Biochemist: The target is a protein-tyrosine phosphatase family protein from Comamonadaceae, and the binder is a 63-residue minibinder.

Target sequence: MLKSVEFMSLKAVKSVVPTNGVAVISIHDSSTARDLPTFSGFFDVLRVNMLDVCEEHVGLMPGAWSDEPTLEQHFQYCALSDNFVPSLSHAHAIRSFVDRLHAHTDRLDLLVHCSAGVSRSAGVACWAGQYLGVKLLDRANVGLGEANPRIIRLLNSLPRQ

Starting design: SREFLIKKVKELIEFSSKALKDLKEEYKASTSKAEKAELKRKINMVIEFIIQLQNRLKQLLSQ

Predicted starting complex, target first:
Amino acid sequence: MLKSVEFMSLKAVKSVVPTNGVAVISIHDSSTARDLPTFSGFFDVLRVNMLDVCEEHVGLMPGAWSDEPTLEQHFQYCALSDNFVPSLSHAHAIRSFVDRLHAHTDRLDLLVHCSAGVSRSAGVACWAGQYLGVKLLDRANVGLGEANPRIIRLLNSLPRQ
Amino acid sequence: SREFLIKKVKELIEFSSKALKDLKEEYKASTSKAEKAELKRKINMVIEFIIQLQNRLKQLLSQ
Repeated sequence: MLKSVEFMSLKAVKSVVPTNGVAVISIHDSSTARDLPTFSGFFDVLRVNMLDVCEEHVGLMPGAWSDEPTLEQHFQYCALSDNFVPSLSHAHAIRSFVDRLHAHTDRLDLLVHCSAGVSRSAGVACWAGQYLGVKLLDRANVGLGEANPRIIRLLNSLPRQ
Repeated sequence: SREFLIKKVKELIEFSSKALKDLKEEYKASTSKAEKAELKRKINMVIEFIIQLQNRLKQLLSQ
């Protein structure tokens, strides 16, 4: 079962010594894909190709974008070929990963990272901490004020279990 | 925060401007009429996106 969730930057996660008691959600986009470590030695790793963008960033109302964009819609929303806006597919992958880890007999810690450790990882970790009722760690004292709101909305839209 | 949004929009403009440059080089290098037509469509969409971001930035800076 998961006992804690922590969010951090790419730089910070590269300094973590891998251990079989820790699982990782690695959030990247095309600008950071080449800089990712292998994450060898961690219990498990979920890799998420998810751009830090939302409707509000581009001056639109919450909910203006499809929750499950087609490939064409992803390009229309962010104008970048190898990048994906946050989607229900991302939310389901994250939820399934977290549920599997929490059902595990061993006690595990979860690390969530993105590039800056401010928006995407904060949003996912904030949700996961509330969803599981476990401790949320923010060692860099970043706070949750800049967490990506579309990511939180999508994860919150999933049925609780 | 307003300051975070200004920073985010500037980052998206920079990222999109680089993507536009890359698409224009691809268009210039292509010898396929079908490929050029698709690249032109994508170039136009990126231009519209950049204009949307520039307007958003003006809005944020004017408050």

How does this design sit?

Structural biologist: All structures and binding effects here are predicted from modelled interfaces, not measured. Two binder helices meet the target. At the N terminus and along the first, Ser1 and Phe4 reach target Glu146, Lys8 pairs with target Asp52, and Phe15 rests against target Ser31 and Leu80. The second runs from target Glu72 and Phe75, past Ala79, to Val58.

Biochemist: What does R56M do in the second helix?

Structural biologist: It is strongly disfavored by the calculation. Binder Arg56 hydrogen-bonds to the backbone of target Glu56 and lies against Val58 and Gly59. Methionine's side chain cannot donate that bond, which may be why the candidate cannot be placed reliably.

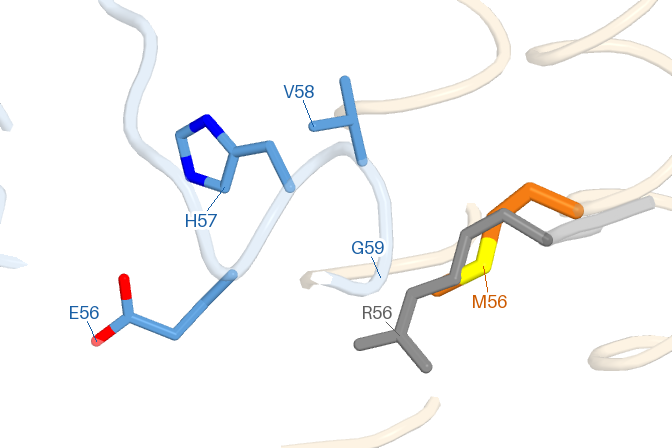
R56M beside target Glu56, His57, Val58 and Gly59, with the old side chain gray, the new one orange and target residues blue. Each close-up shows one of several predicted models, with close polar atoms joined by dashes; the text goes by what most predictions agree on, which may be fewer bonds.

Biochemist: And K8L, in the first helix?

Structural biologist: That is expected to reduce affinity greatly. Binder Lys8 forms a salt bridge with target Asp52 and leans on His57. With leucine, no dependable binding arrangement emerges, suggesting that the charge pair helps anchor the helix.

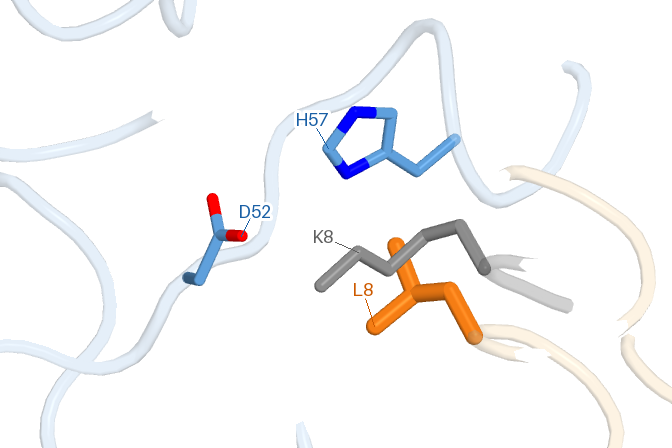
K8L with target Asp52 and His57.

Biochemist: What about K42L?

Structural biologist: The calculation is essentially indifferent, so the starting design remains the running best. Lysine and leucine both contact target Phe75, which binder Val46 now reaches too. The ring presumably accepts either stretch of hydrocarbon.

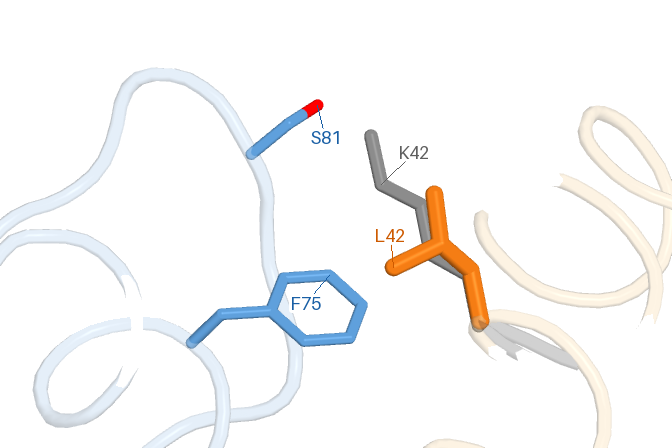
K42L with target Phe75 and Ser81.

Biochemist: How does V9P fare?

Structural biologist: It is computed to be unfavorable. Both residues only graze target His57, so contacts don't explain it. Proline lacks a backbone amide hydrogen and may disturb the first helix.

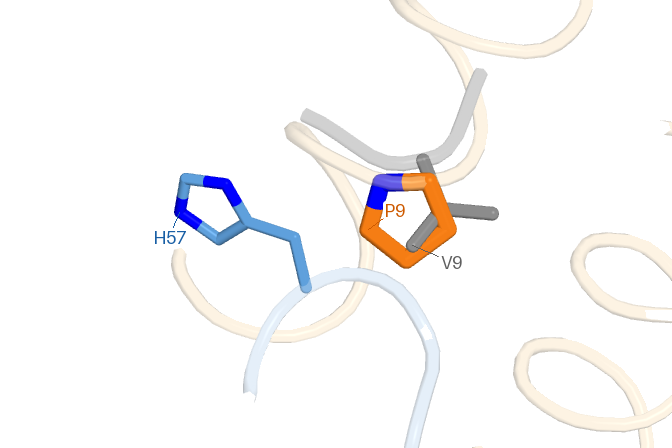
V9P near target His57.

Biochemist: Suppose two changes come together, K42R/R56Q?

Structural biologist: Predicted affinity is about level, and neither is kept. Binder Arg42 still meets target Phe75, while Gln56 preserves the bond to the target's Glu56 backbone. The first helix gains some packing, and binder Ser1 loses a hydrogen bond to target Glu146. A neutral donor may suffice at position 56, though that change isn't isolated.

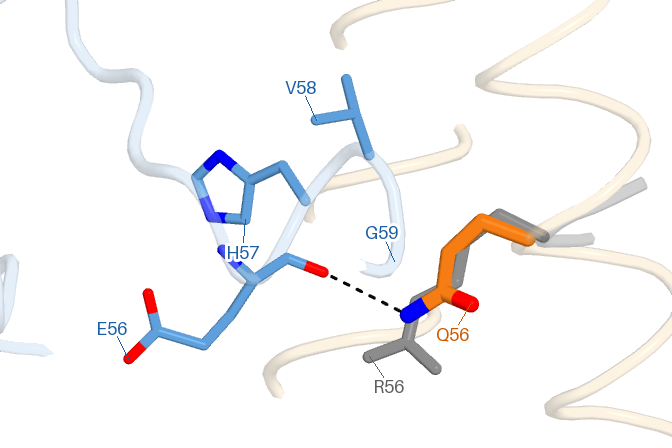
R56Q with target Glu56, His57, Val58 and Gly59.

Biochemist: What happens with F49W?

Structural biologist: This candidate is favored by the calculation and becomes the running best. Binder Phe49 sits against target Val58, Cys78 and Ala79. Tryptophan retains those, reaches Tyr77 and hydrogen-bonds to the Cys78 backbone, while binder Phe4 picks up target His57. The larger ring probably fills this mostly nonpolar patch more fully.

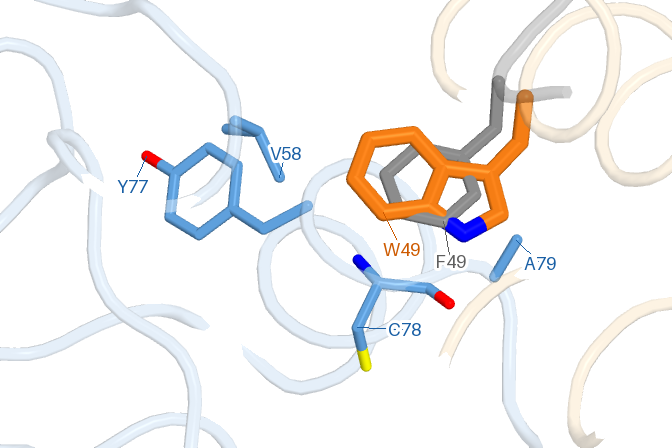
F49W among target Val58, Tyr77, Cys78 and Ala79.

Biochemist: With Trp49 in place, what about S1R/V46F?

Structural biologist: The pair is computed to be highly unfavorable. Binder Ser1 hydrogen-bonds to target Glu146 and binder Val46 touches target Ala79, but the candidate has no trustworthy placement to compare. Lost bonds or crowding by phenylalanine could be responsible.

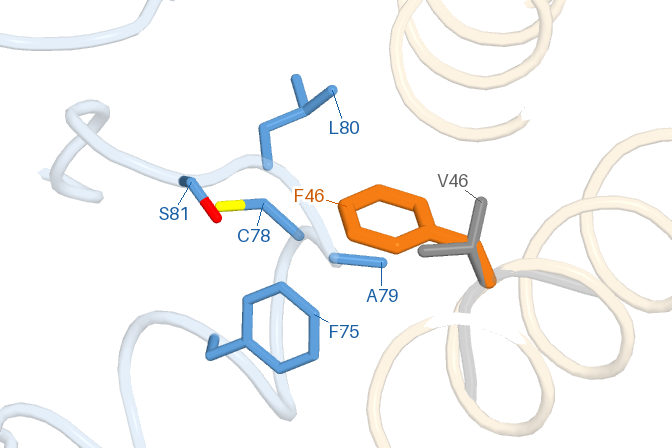
V46F laid onto the earlier design's pose, with target Phe75, Cys78, Ala79, Leu80 and Ser81.

Biochemist: And R41V?

Structural biologist: It is expected to reduce affinity. Binder Arg41 forms a salt bridge with target Glu72, whereas valine finds no lasting partner. Contacts shift elsewhere too: target Glu146 loses binder Ser1 and pairs with binder Lys7. The new contacts apparently don't repay the losses.

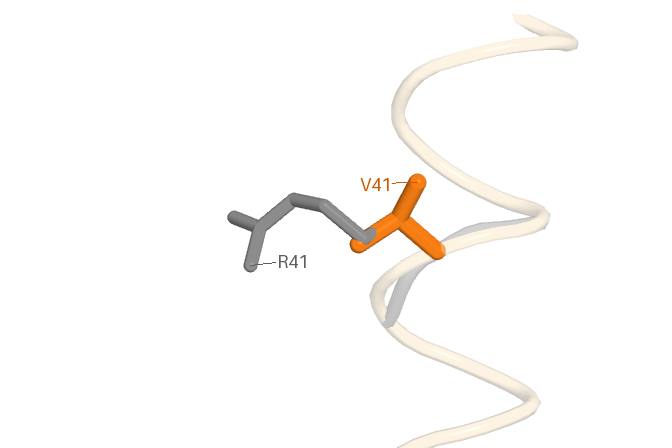
R41V with the old binder laid onto the new pose and no target residue near enough to draw.

Biochemist: What does S1N do?

Structural biologist: The calculation disfavors it. Binder Ser1 makes backbone and side-chain hydrogen bonds to target Glu146, which asparagine hardly reaches. Serine's small hydroxyl may suit the geometry there better than an amide.

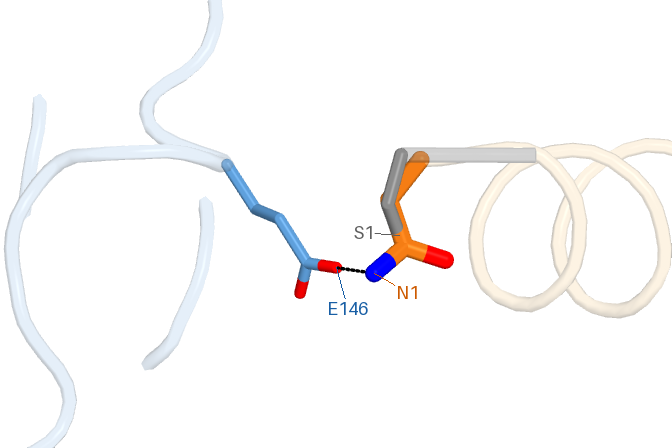
S1N beside target Glu146.

Biochemist: Back at position 56, how about R56H?

Structural biologist: That is computed to be unfavorable. In the running best, binder Arg56 bonds to the backbones of target Glu56 and His57. Histidine stays against Val58 and Gly59 but bonds to the Gly59 backbone instead. Taken with methionine and glutamine, this suggests a need for a flexible donor that reaches Glu56.

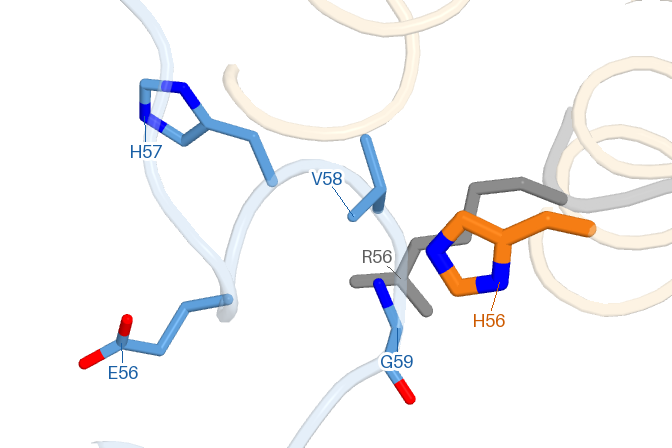
R56H with target Glu56, His57, Val58 and Gly59.

Biochemist: What comes of F4D/K42P?

Structural biologist: Together they are expected to reduce affinity. Binder Phe4 lies against target His57 and Glu146, and aspartate brings a like charge close to that glutamate. Binder Ser1 loses its bonds there, although Lys7 gains a salt bridge. Binder Pro42 scarcely meets target Phe75 and may distort its own helix. Either change could carry the cost.

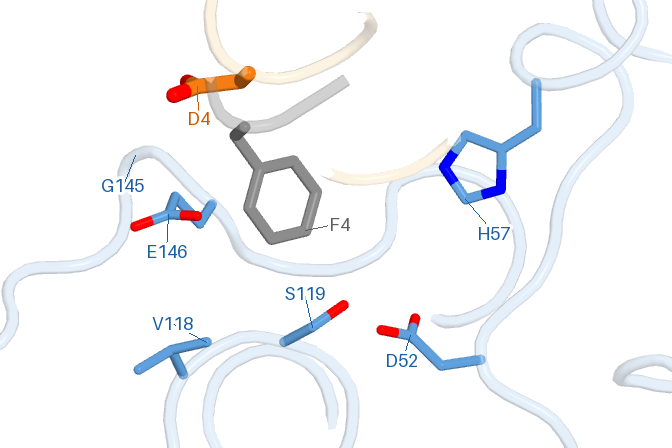
F4D with target Asp52, His57, Val118, Ser119, Gly145 and Glu146.

Biochemist: And S16A/Q52H?

Structural biologist: This pair is computed to be favorable, and both join the running best. Binder Gln52 has no persistent contact at this stage, while histidine hydrogen-bonds to the backbone of target Val58. Position 16 only skims the target with either residue. Binder Leu12, Val46 and Leu53 gain contacts with target Val53, Phe75 and Val58 respectively, though binder Trp49 loses its bond to target Cys78. Neither change can be credited alone.

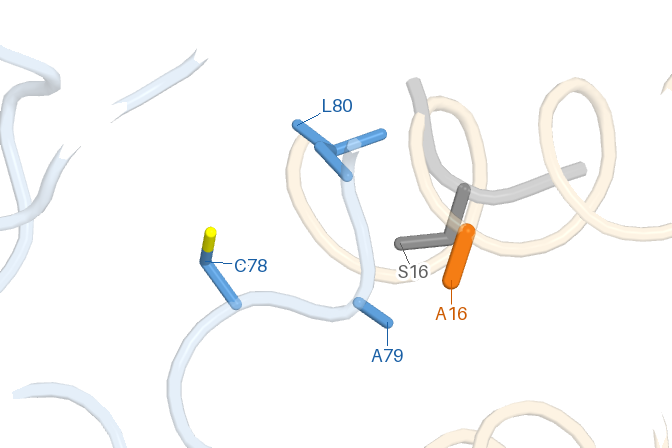
S16A near target Cys78, Ala79 and Leu80.

Biochemist: How does A19S compare?

Structural biologist: It is expected to enhance affinity and is carried forward. Binder Ala19 merely brushes target Ala79 and Leu80, whereas serine hydrogen-bonds to the Ala79 backbone. The hydroxyl seems to supply a polar partner with little added bulk.

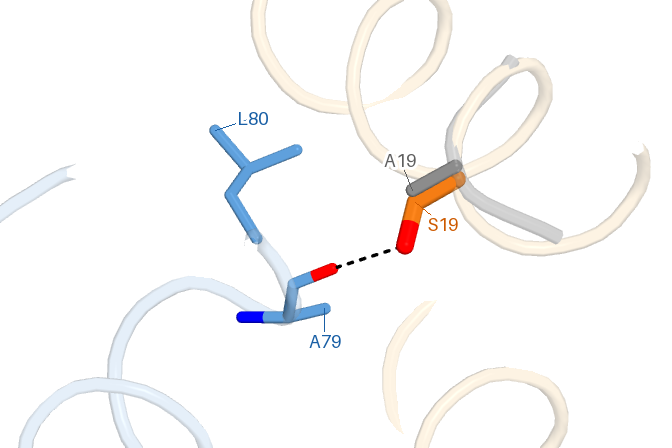
A19S beside target Ala79 and Leu80.

Biochemist: What about L5F?

Structural biologist: It is computed to be roughly neutral, so Leu5 stays. Leucine contacts target His57, and phenylalanine adds Glu56. Binder Phe4 and Lys8 also gain packing against target Val118 and Asp52 respectively. More contact doesn't necessarily mean tighter predicted binding.

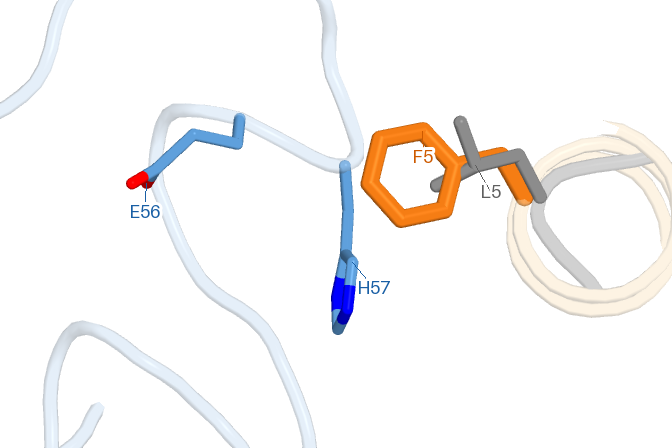
L5F with target Glu56 and His57.

Biochemist: And L12V/L23I?

Structural biologist: The calculation disfavors that heavily. Binder Leu12 rests on target Val53, which the shorter valine hardly reaches, while position 23 goes from grazing target Phe75 to settling against it. Binder Phe15 also loses target Ser31, Trp49 loses target Ala79, and Arg56 loses its bond to target His57. The pair may shift how both helices sit, but their effects can't be separated.

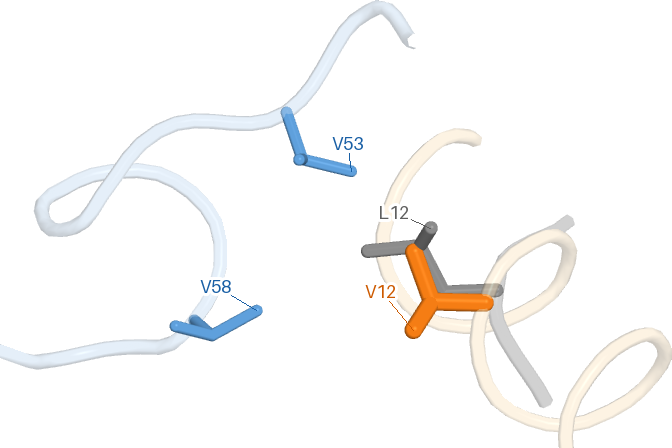
L12V with target Val53 and Val58.

Biochemist: What does F4L do?

Structural biologist: It is expected to reduce affinity. Leucine keeps the contact with target Glu146 but not His57, and binder Ser1 loses a hydrogen bond to Glu146. Although binder Arg56 gains packing against His57, the aromatic ring appears better at spanning those two target residues.

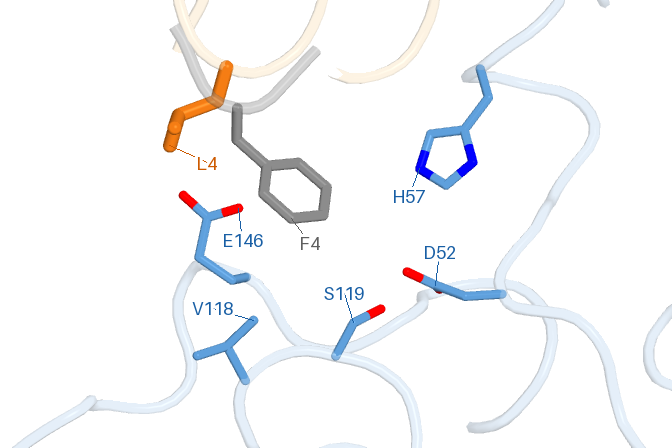
F4L with target Asp52, His57, Val118, Ser119 and Glu146.

Biochemist: Which design comes out best overall?

Structural biologist: The one carrying S16A/A19S/F49W/Q52H. It is strongly favored by the calculation over the start, and its interface is predicted with confidence.

Final design: SREFLIKKVKELIEFASKSLKDLKEEYKASTSKAEKAELKRKINMVIEWIIHLQNRLKQLLSQ

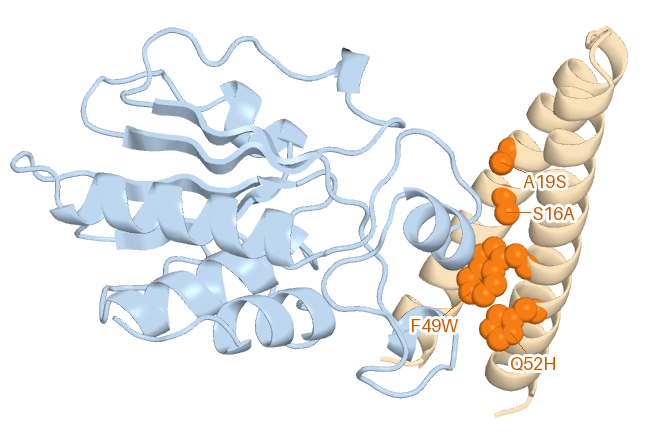
The final complex, with the target pale blue, the binder pale orange and the side chains changed by S16A/A19S/F49W/Q52H as orange spheres.

Biochemist: So what does this target want from a binder?

Structural biologist: The predictions favor a nonpolar center, with a large aromatic, binder Trp49, against target Val58, Tyr77 and Ala79, supported by binder Leu12, Phe15, Met45, Val46 and Leu53. Around it they favor hydrogen bonds to the target's backbone: a small hydroxyl at binder position 19, a long donor at 56, and perhaps His52, which is favored together with Ala16. Positive binder residues at 8 and 41 complement target Asp52 and Glu72, while a small polar Ser1 and an aromatic Phe4 suit the area around target Glu146.

Binder positions 5 and 42 allow some variation. The predictions argue against trading the salt bridges or the donor at 56 for nonpolar side chains, and against proline within the helices. On the less certain evidence of paired changes, they also discourage a negative charge at 4, extra bulk at 46 and a shorter side chain at 12.